Designing a nanobody against a phosphopantetheine binding protein

The target was a phosphopantetheine binding protein from Actinomycetes: MDDMLVSGSAPASSQDDLRRWLTARVADYLECPAEGIDPLVPLGEYGLDSVVALAVAGEIEDHLNVTLDSTVLWDHPSIDALARYLHPTD

The starting binder was this nanobody, numbered sequentially along its chain: QVQLQESGGGLVQAGGSLRLSCAASGSTLSRYATGWYRQAPGKQRELLASIIGRRFTEYADSVKDRFTISRDNAKNTVYLQINSLKPEDTAVYYCNSGRITRHGLGEDYWGQGTQVTVSS

Predicted complex (target, then binder):
């Protein structure tokens, strides 16, 4: 449990916990089981469009209380890339 | 199930301002696209502004320099600031929230509307 990089987070704040949270949120939008999402595969390959990408970005901003560029899912297009960007472990 | 309640309408003189509120209950607005619409008598309902998340906003060209949409996450409320009002802005103003899905907007919810009347 080493989530000291995510200030005030209610979930256990490891990069793995963030990865699981992101996967669950994306799975809900894609209407597929969470285990069907490979965290290394770019989310556009699952058909995630720009409106859903903005929705996911908005949920991340609310969840982590951060400000993100609207391009964040283009810049970091997989669950794994997003988690490493949002919760760097060094 | 989301329930929406608008408030903040009323009678205002031309050049004045109002802030409309759309308070949500039943669910948070985090995965919803929320928009403000208006409908004058005998006209079709028109979209004025929309917001996704905290900051991803879009505006109709006709209002883009006078209206501002915003969201207060703590109050689960979306606002429409309407400035420099003209008699032509007289209408019932509605909010709508539609659930964002991979297939476009899914189930949506409307408020009951709030009347804005602008006198000359």
């Amino acid at each position: 449990m080493d989530d000291m990089l995510v200030s005030g987070s209610a979930p256990a704040s490891s990069q793995d916990d963030l990865r699981r949270w992101l996967t669950a949120r994306v799975a809900d939008y894609l209407e597929c089981p969470a285990e069907g999402i490979d965290p290394l595969v770019p989310l556009g390959e699952y058909g995630l469009d720009s409106v859903v990408a903005l929705a996911v970005a908005g949920e991340i901003e609310d969840h982590l209380n951060v400000t993100l560029d609207s391009t964040v899912l283009w810049d970091h297009p997989s669950i794994d890339a997003l988690a490493r960007y949002l919760h760097p472990t060094d | 199930q989301v329930q929406l309640q608008e408030s903040g309408g009323g009678l205002v003189q031309a050049g004045g301002s109002l802030r409309l509120s759309c308070a949500a209950s039943g669910s948070t607005l985090s995965r919803y696209a929320t928009g403000w619409y208006r409908q004058a008598p005998g006209k079709q309902r028109e979209l004025l502004a929309s917001i996704i998340g905290r900051r991803f906003t879009e505006y109709a060209d006709s209002v883009k320099d006078r209206f501002t949409i915003s969201r207060d996450n703590a109050k689960n409320t979306v606002y429409l600031q309407i400035n420099s009002l003209k008699p032509e802005d007289t209408a019932v103003y509605y909010c709508n929230s539609g659930r964002i899905t991979r297939h476009g907007l899914g189930e949506d919810y409307w408020g009951q509307g709030t009347q804005v009347t602008v006198s000359s």

All structures and outcomes below were computed by a model and, though plausible, have not been checked by experiment.

The first mutant, I52S+T101A, was much less likely to bind than its parent, by the model. Binder I52 in CDR2 had rested against target L54 and A55, while T101 in CDR3 only grazed the target. The mutant could not be placed reliably. Putting a small polar serine on that nonpolar patch was the likelier cause, although the mutations were not tested separately.

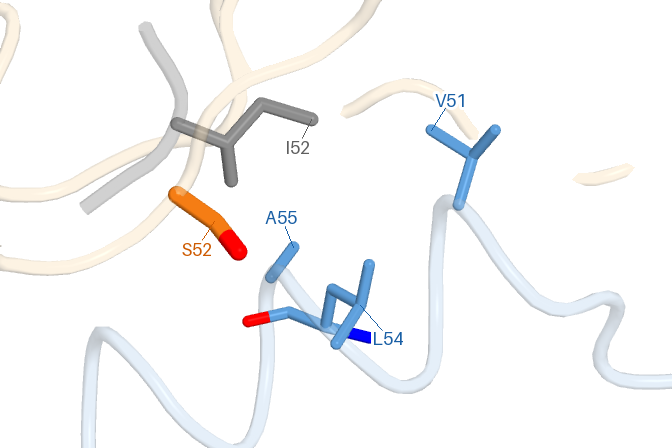
I52S beside target V51, L54 and A55, with the old side chain in gray, the new one in orange and target residues in blue. These views use one predicted model apiece and draw its polar contacts as dashes; the text counts only contacts that most of the models share.

R54A+I100Y also brought a large predicted loss. Binder R54 in CDR2 had formed salt bridges with target E61 and D62 and hydrogen bonds with N65 and the nearby backbone, which alanine's methyl group cannot do. Binder I100 in CDR3 had lain against target Y29, V51, V52 and A55, where tyrosine may have been too bulky. No dependable complex emerged to distinguish these explanations.

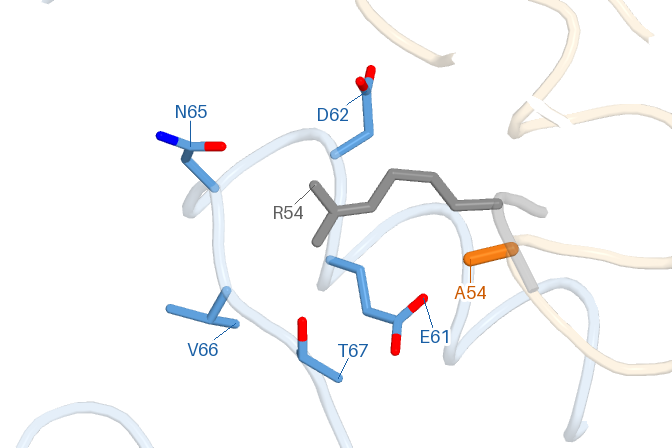
R54A with target E61, D62, N65, V66 and T67.

With R31E+R102W, predicted binding was weaker. Binder R31 in CDR1 had paired with target D28; glutamate paired with target R25 instead, but sat near the like charges of D28 and E59. In CDR3, tryptophan spread over more of the target than arginine had, reaching V26, Y46, L48 and V52. The broader contact did not yield a net gain, perhaps because of the repulsion in CDR1.

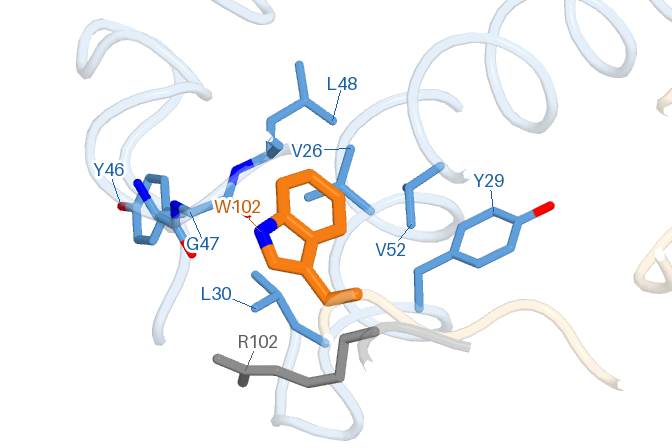
R102W with target V26, Y29, L30, Y46, G47, L48 and V52.

R31K+R102I, at the same positions, made the modelled interaction stronger. Binder K31 kept the salt bridge to target D28 and added one to E59. Binder I102 gave up arginine's hydrogen bonds and simply leaned on target L30, while binder F56 in CDR2 gained contact with target G58 and E61. A positive charge between acidic residues and a nonpolar group against leucine both made chemical sense, but neither could be credited alone. This mutant became the parent.

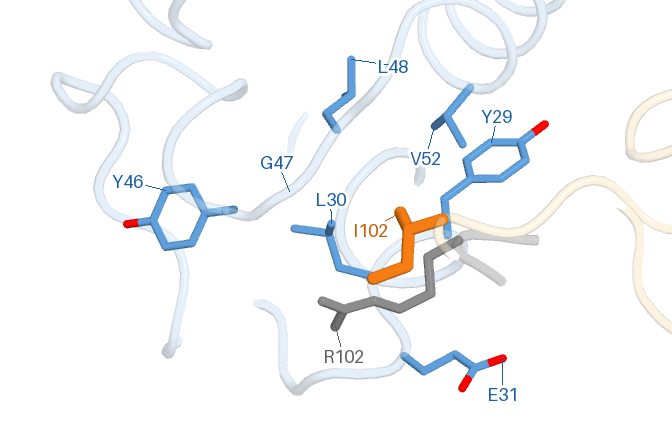
R102I with target Y29, L30, E31, Y46, G47, L48 and V52.

Predicted binding was far weaker for K31V+F56N. Valine still touched target E59, but had no charge to sustain the lysine's salt bridges. The ring of binder F56 had covered target L54, A57, G58, E61 and S70, whereas the smaller, polar asparagine reached only L54. Both CDR1 and CDR2 thus appeared to lose part of their grip.

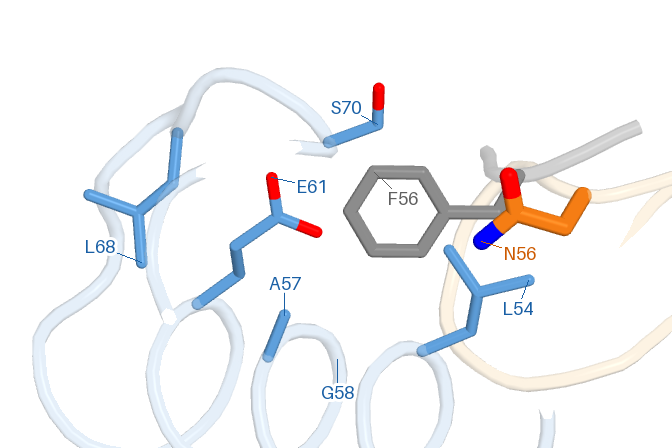
F56N with target L54, A57, G58, E61, L68 and S70.

For I52W+R55I, the model gave a large loss and no trustworthy binding position. Tryptophan may have crowded the space that binder I52 filled against target L54 and A55. Isoleucine at binder position 55, also in CDR2, could reproduce neither arginine's salt bridge to target E61 nor its hydrogen bond to the L68 backbone.

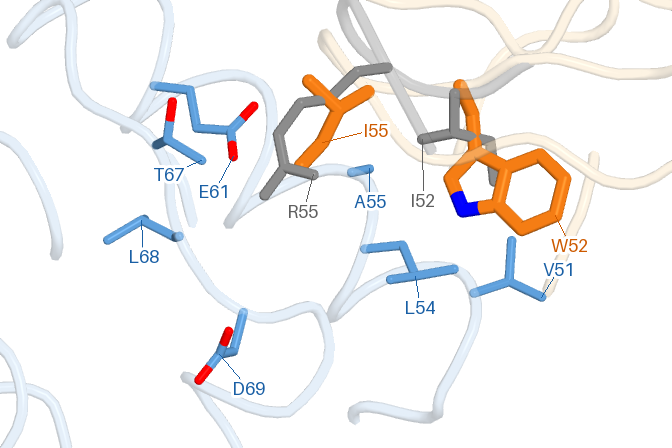
R55I and I52W, laid onto the parent's pose, with target V51, L54, A55, E61, T67, L68 and D69.

The modelled interaction became much weaker with L29K+I100F. Binder position 29 in CDR1 had no lasting contact with the target as either residue, though a lysine there could have disturbed the loop. At position 100, phenylalanine touched only target V51, losing Y29, V52 and A55. A flat, rigid ring apparently fitted this patch less well than a compact branched chain.

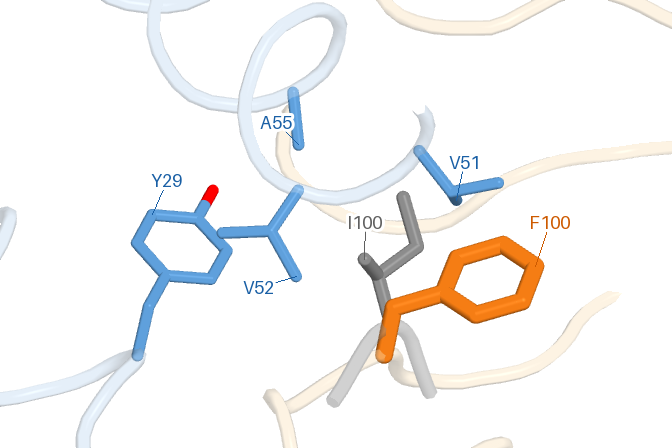
I100F with target Y29, V51, V52 and A55.

F56Y+T101V was less likely to bind, by the model. Tyrosine kept the contacts of binder F56 and added hydrogen bonds to target E61 and the L68 backbone, and valine remained marginal at position 101. Elsewhere, however, the salt bridges from binder K31 to target E59 and from binder R54 to target E61 disappeared. The new hydrogen bonds may have come at the expense of existing interactions.

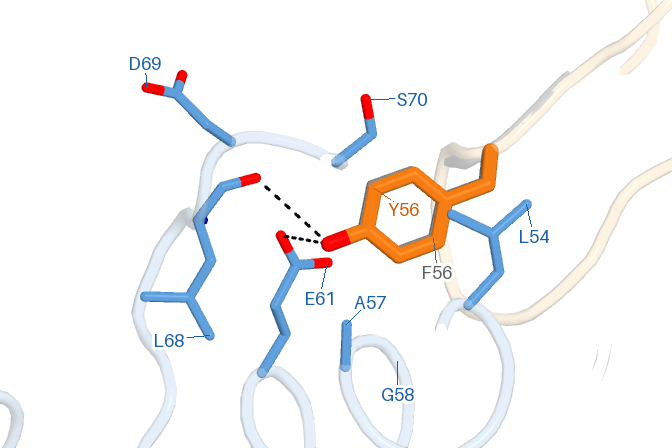
F56Y with target L54, A57, G58, E61, L68, D69 and S70.

I52Y+R99Y+I100V produced a predicted loss. Binder V100 preserved isoleucine's contacts, and Y52 added target V51 to L54 and A55. Tyrosine at position 99 in CDR3, however, gave up arginine's salt bridge to target D28. Binder K31 also lost its bridge to D28, and framework residues R71 and N73 let go of target D62, suggesting that the binder had shifted, possibly to accommodate the larger residue at 52.

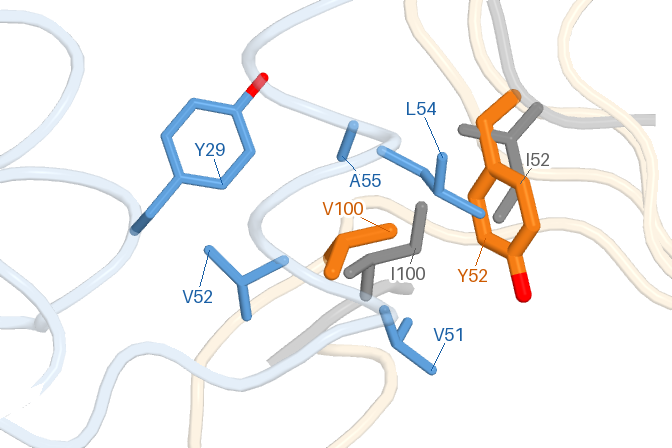
I100V and I52Y with target Y29, V51, V52, L54 and A55.

S30A+I100G was far less likely to bind, and the model found no convincing arrangement for it. Binder S30 in CDR1 had only brushed target Y29 and E59, so alanine had little to disrupt. Glycine at 100 removed the whole side chain from the patch around target V51 and V52 and probably loosened CDR3, making it the more plausible cause.

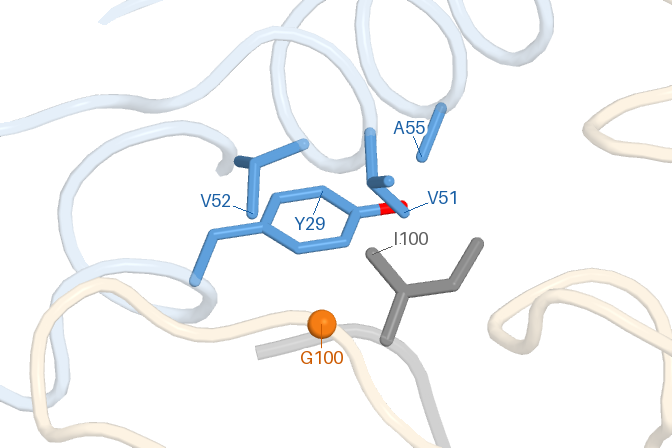
I100G with target Y29, V51, V52 and A55.

R55S+I102R left predicted binding about the same. Serine lost the salt bridge from binder position 55 to target E61 and kept only glancing contacts. The restored R102 hydrogen-bonded to the backbone of target L30 and lay against L30 and E31. Either the effects offset each other or neither mattered much. The mutant was not carried forward.

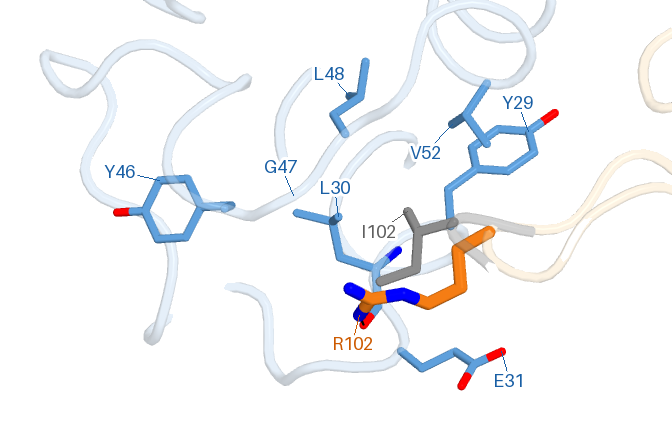
I102R with target Y29, L30, E31, Y46, G47, L48 and V52.

A large predicted loss followed R54E+R55K+I100K, whose position on the target remained uncertain. Lysine at binder position 55 conserved the charge, but the other mutations were more drastic. Glutamate at 54 would face acidic target E61 and D62, and lysine at 100 would bring a charge onto the nonpolar surface of target V51, V52 and A55. Either could have been costly.

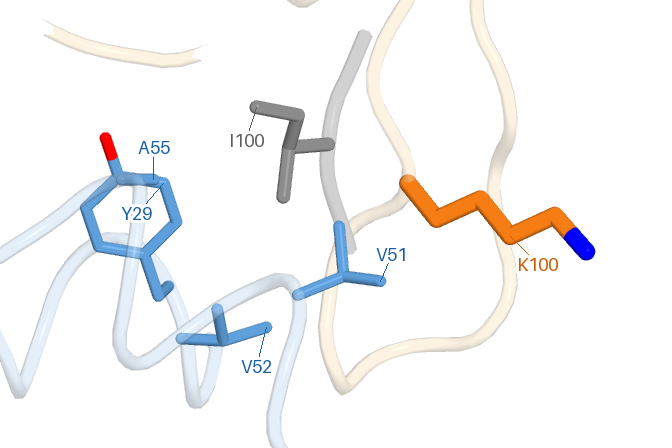
I100K, laid onto the parent's pose, with target Y29, V51, V52 and A55.

L29F+G53S+F56W weakened the modelled interaction. Binder position 29 stayed out of the interface, and S53 in CDR2 pressed on target G58, which glycine had only skimmed. Despite its size, W56 touched less than phenylalanine had, keeping target L54 and S70 but losing A57, G58 and E61. The added bulk at either CDR2 position may have kept the loop from seating closely.

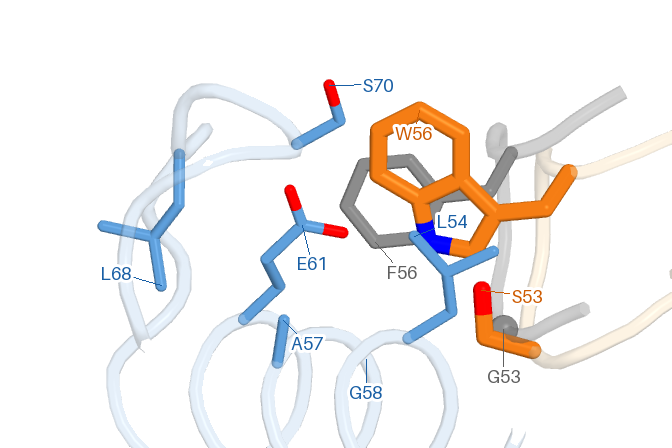
F56W and G53S with target L54, A57, G58, E61, L68 and S70.

With T28S+I52K+F56T, predicted binding fell sharply and no reliable complex was obtained. Binder T28 in CDR1 had made no persistent target contact, but I52 and F56 had both covered target L54 and its neighbours. Replacing them with a charged and a small polar side chain probably dismantled the hydrophobic contact made by CDR2.

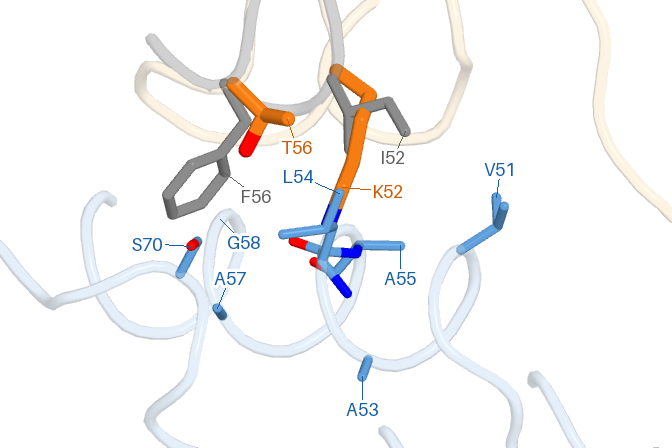
F56T and I52K, laid onto the parent's pose, with target V51, A53, L54, A55, A57, G58 and S70.

S30R+K31R+R55S gave a predicted gain. Binder R30 reached target E59 and formed a salt bridge that serine could not, despite lying near the positive target R25. Binder R31 held target D28 and Y29, and S55 hydrogen-bonded to target E61. The salt bridges from binder R54 to target E61 and binder R99 to target D28 were lost, as was the contact of binder I100 with target Y29. Sharing the acidic patch between neighbouring arginines plausibly outweighed these losses, and all three mutations passed into the new parent.

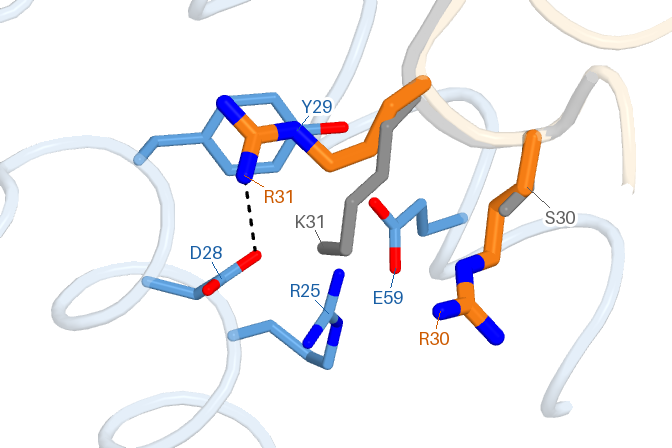
K31R and S30R with target R25, D28, Y29 and E59.

Against this parent, S55N+F56S was much less likely to bind, by the model. Binder N55 did not keep serine's hydrogen bond to target E61, and S56 retained only target L54 from the surface that phenylalanine had covered. Binder R30 also lost its salt bridge to target E59. As with asparagine and threonine, a small polar residue seemed a poor substitute for the ring at 56.

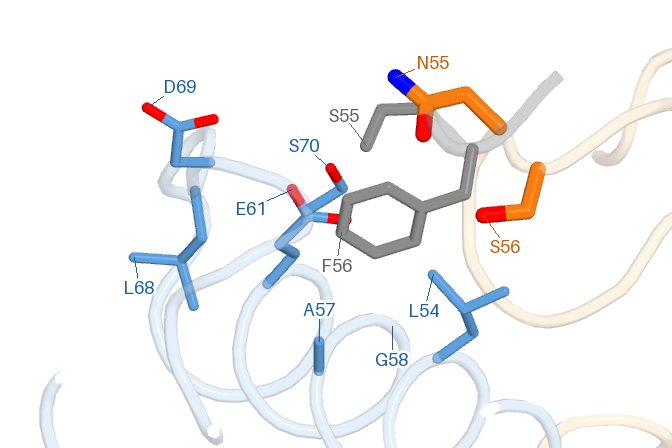
F56S and S55N with target L54, A57, G58, E61, L68, D69 and S70.

Predicted binding was far weaker for I52A+R54Y, which the model could not position with any certainty. Alanine offered target L54 and A55 much less surface than binder I52 had. Tyrosine lacked the charge of binder R54 and was unlikely to reproduce its hydrogen bonds to target N65 and the backbone of E61 and V66.

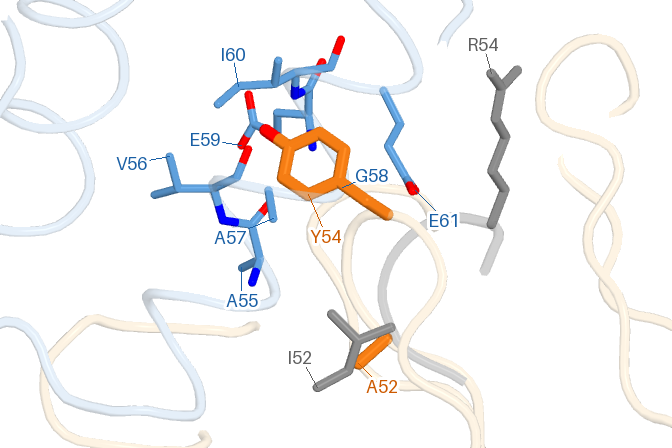
R54Y and I52A, laid onto the parent's pose, with target A55, V56, A57, G58, E59, I60 and E61.

T34N+R99F was more likely to bind than the parent, by the model. Neither binder position, 34 in CDR1 or 99 in CDR3, held a consistent contact with the target before or after, so direct contacts did not explain the gain. Binder R30 now lay against target R25, and binder R31 added a hydrogen bond to the backbone of target D28, hinting at an indirect effect on loop shape. Both mutations were kept.

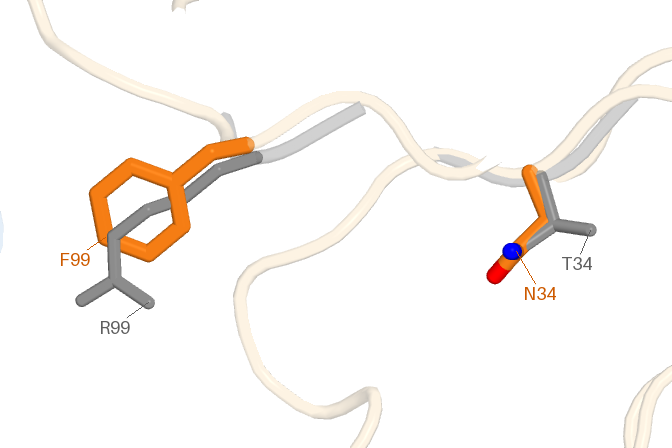
T34N and R99F, with no target residue close enough to be drawn.

That mutant was the best design overall. It differed from the start by S30R+T34N+R55S+R99F+R102I, had a confidently modelled interface and was predicted to bind far more strongly. Its sequence was: QVQLQESGGGLVQAGGSLRLSCAASGSTLRRYANGWYRQAPGKQRELLASIIGRSFTEYADSVKDRFTISRDNAKNTVYLQINSLKPEDTAVYYCNSGFITIHGLGEDYWGQGTQVTVSS

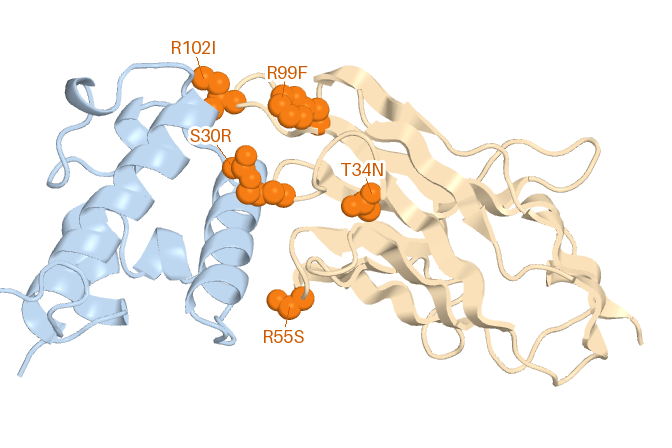
The final complex, with the target in pale blue, the binder in pale orange and the side chains that differ from the start as orange spheres.

For this target, the predictions favored a binder with closely fitting nonpolar side chains flanked by positive charges. Binder I52, F56 and I100 covered the helical surface running from target V51 to G58. Medium-sized branched chains suited 52 and 100, where valine also preserved the contacts, and phenylalanine suited 56. On one flank, binder R30 and R31 paired with target D28 and E59. On the other, binder R54 paired with target D62 and hydrogen-bonded to N65 and the nearby backbone. Positions 55 and 102 were more tolerant, with serine or arginine serving near target E61 and isoleucine or arginine near target L30.

The predictions disfavored removing or reversing the positive charge at binder positions 31 and 54, placing tiny, polar or charged residues at 52, 56 and 100, and enlarging those three side chains. Because every mutant combined mutations, these preferences were inferred from recurring patterns, which also suggested that an added contact was worth little unless the surrounding interface stayed in place.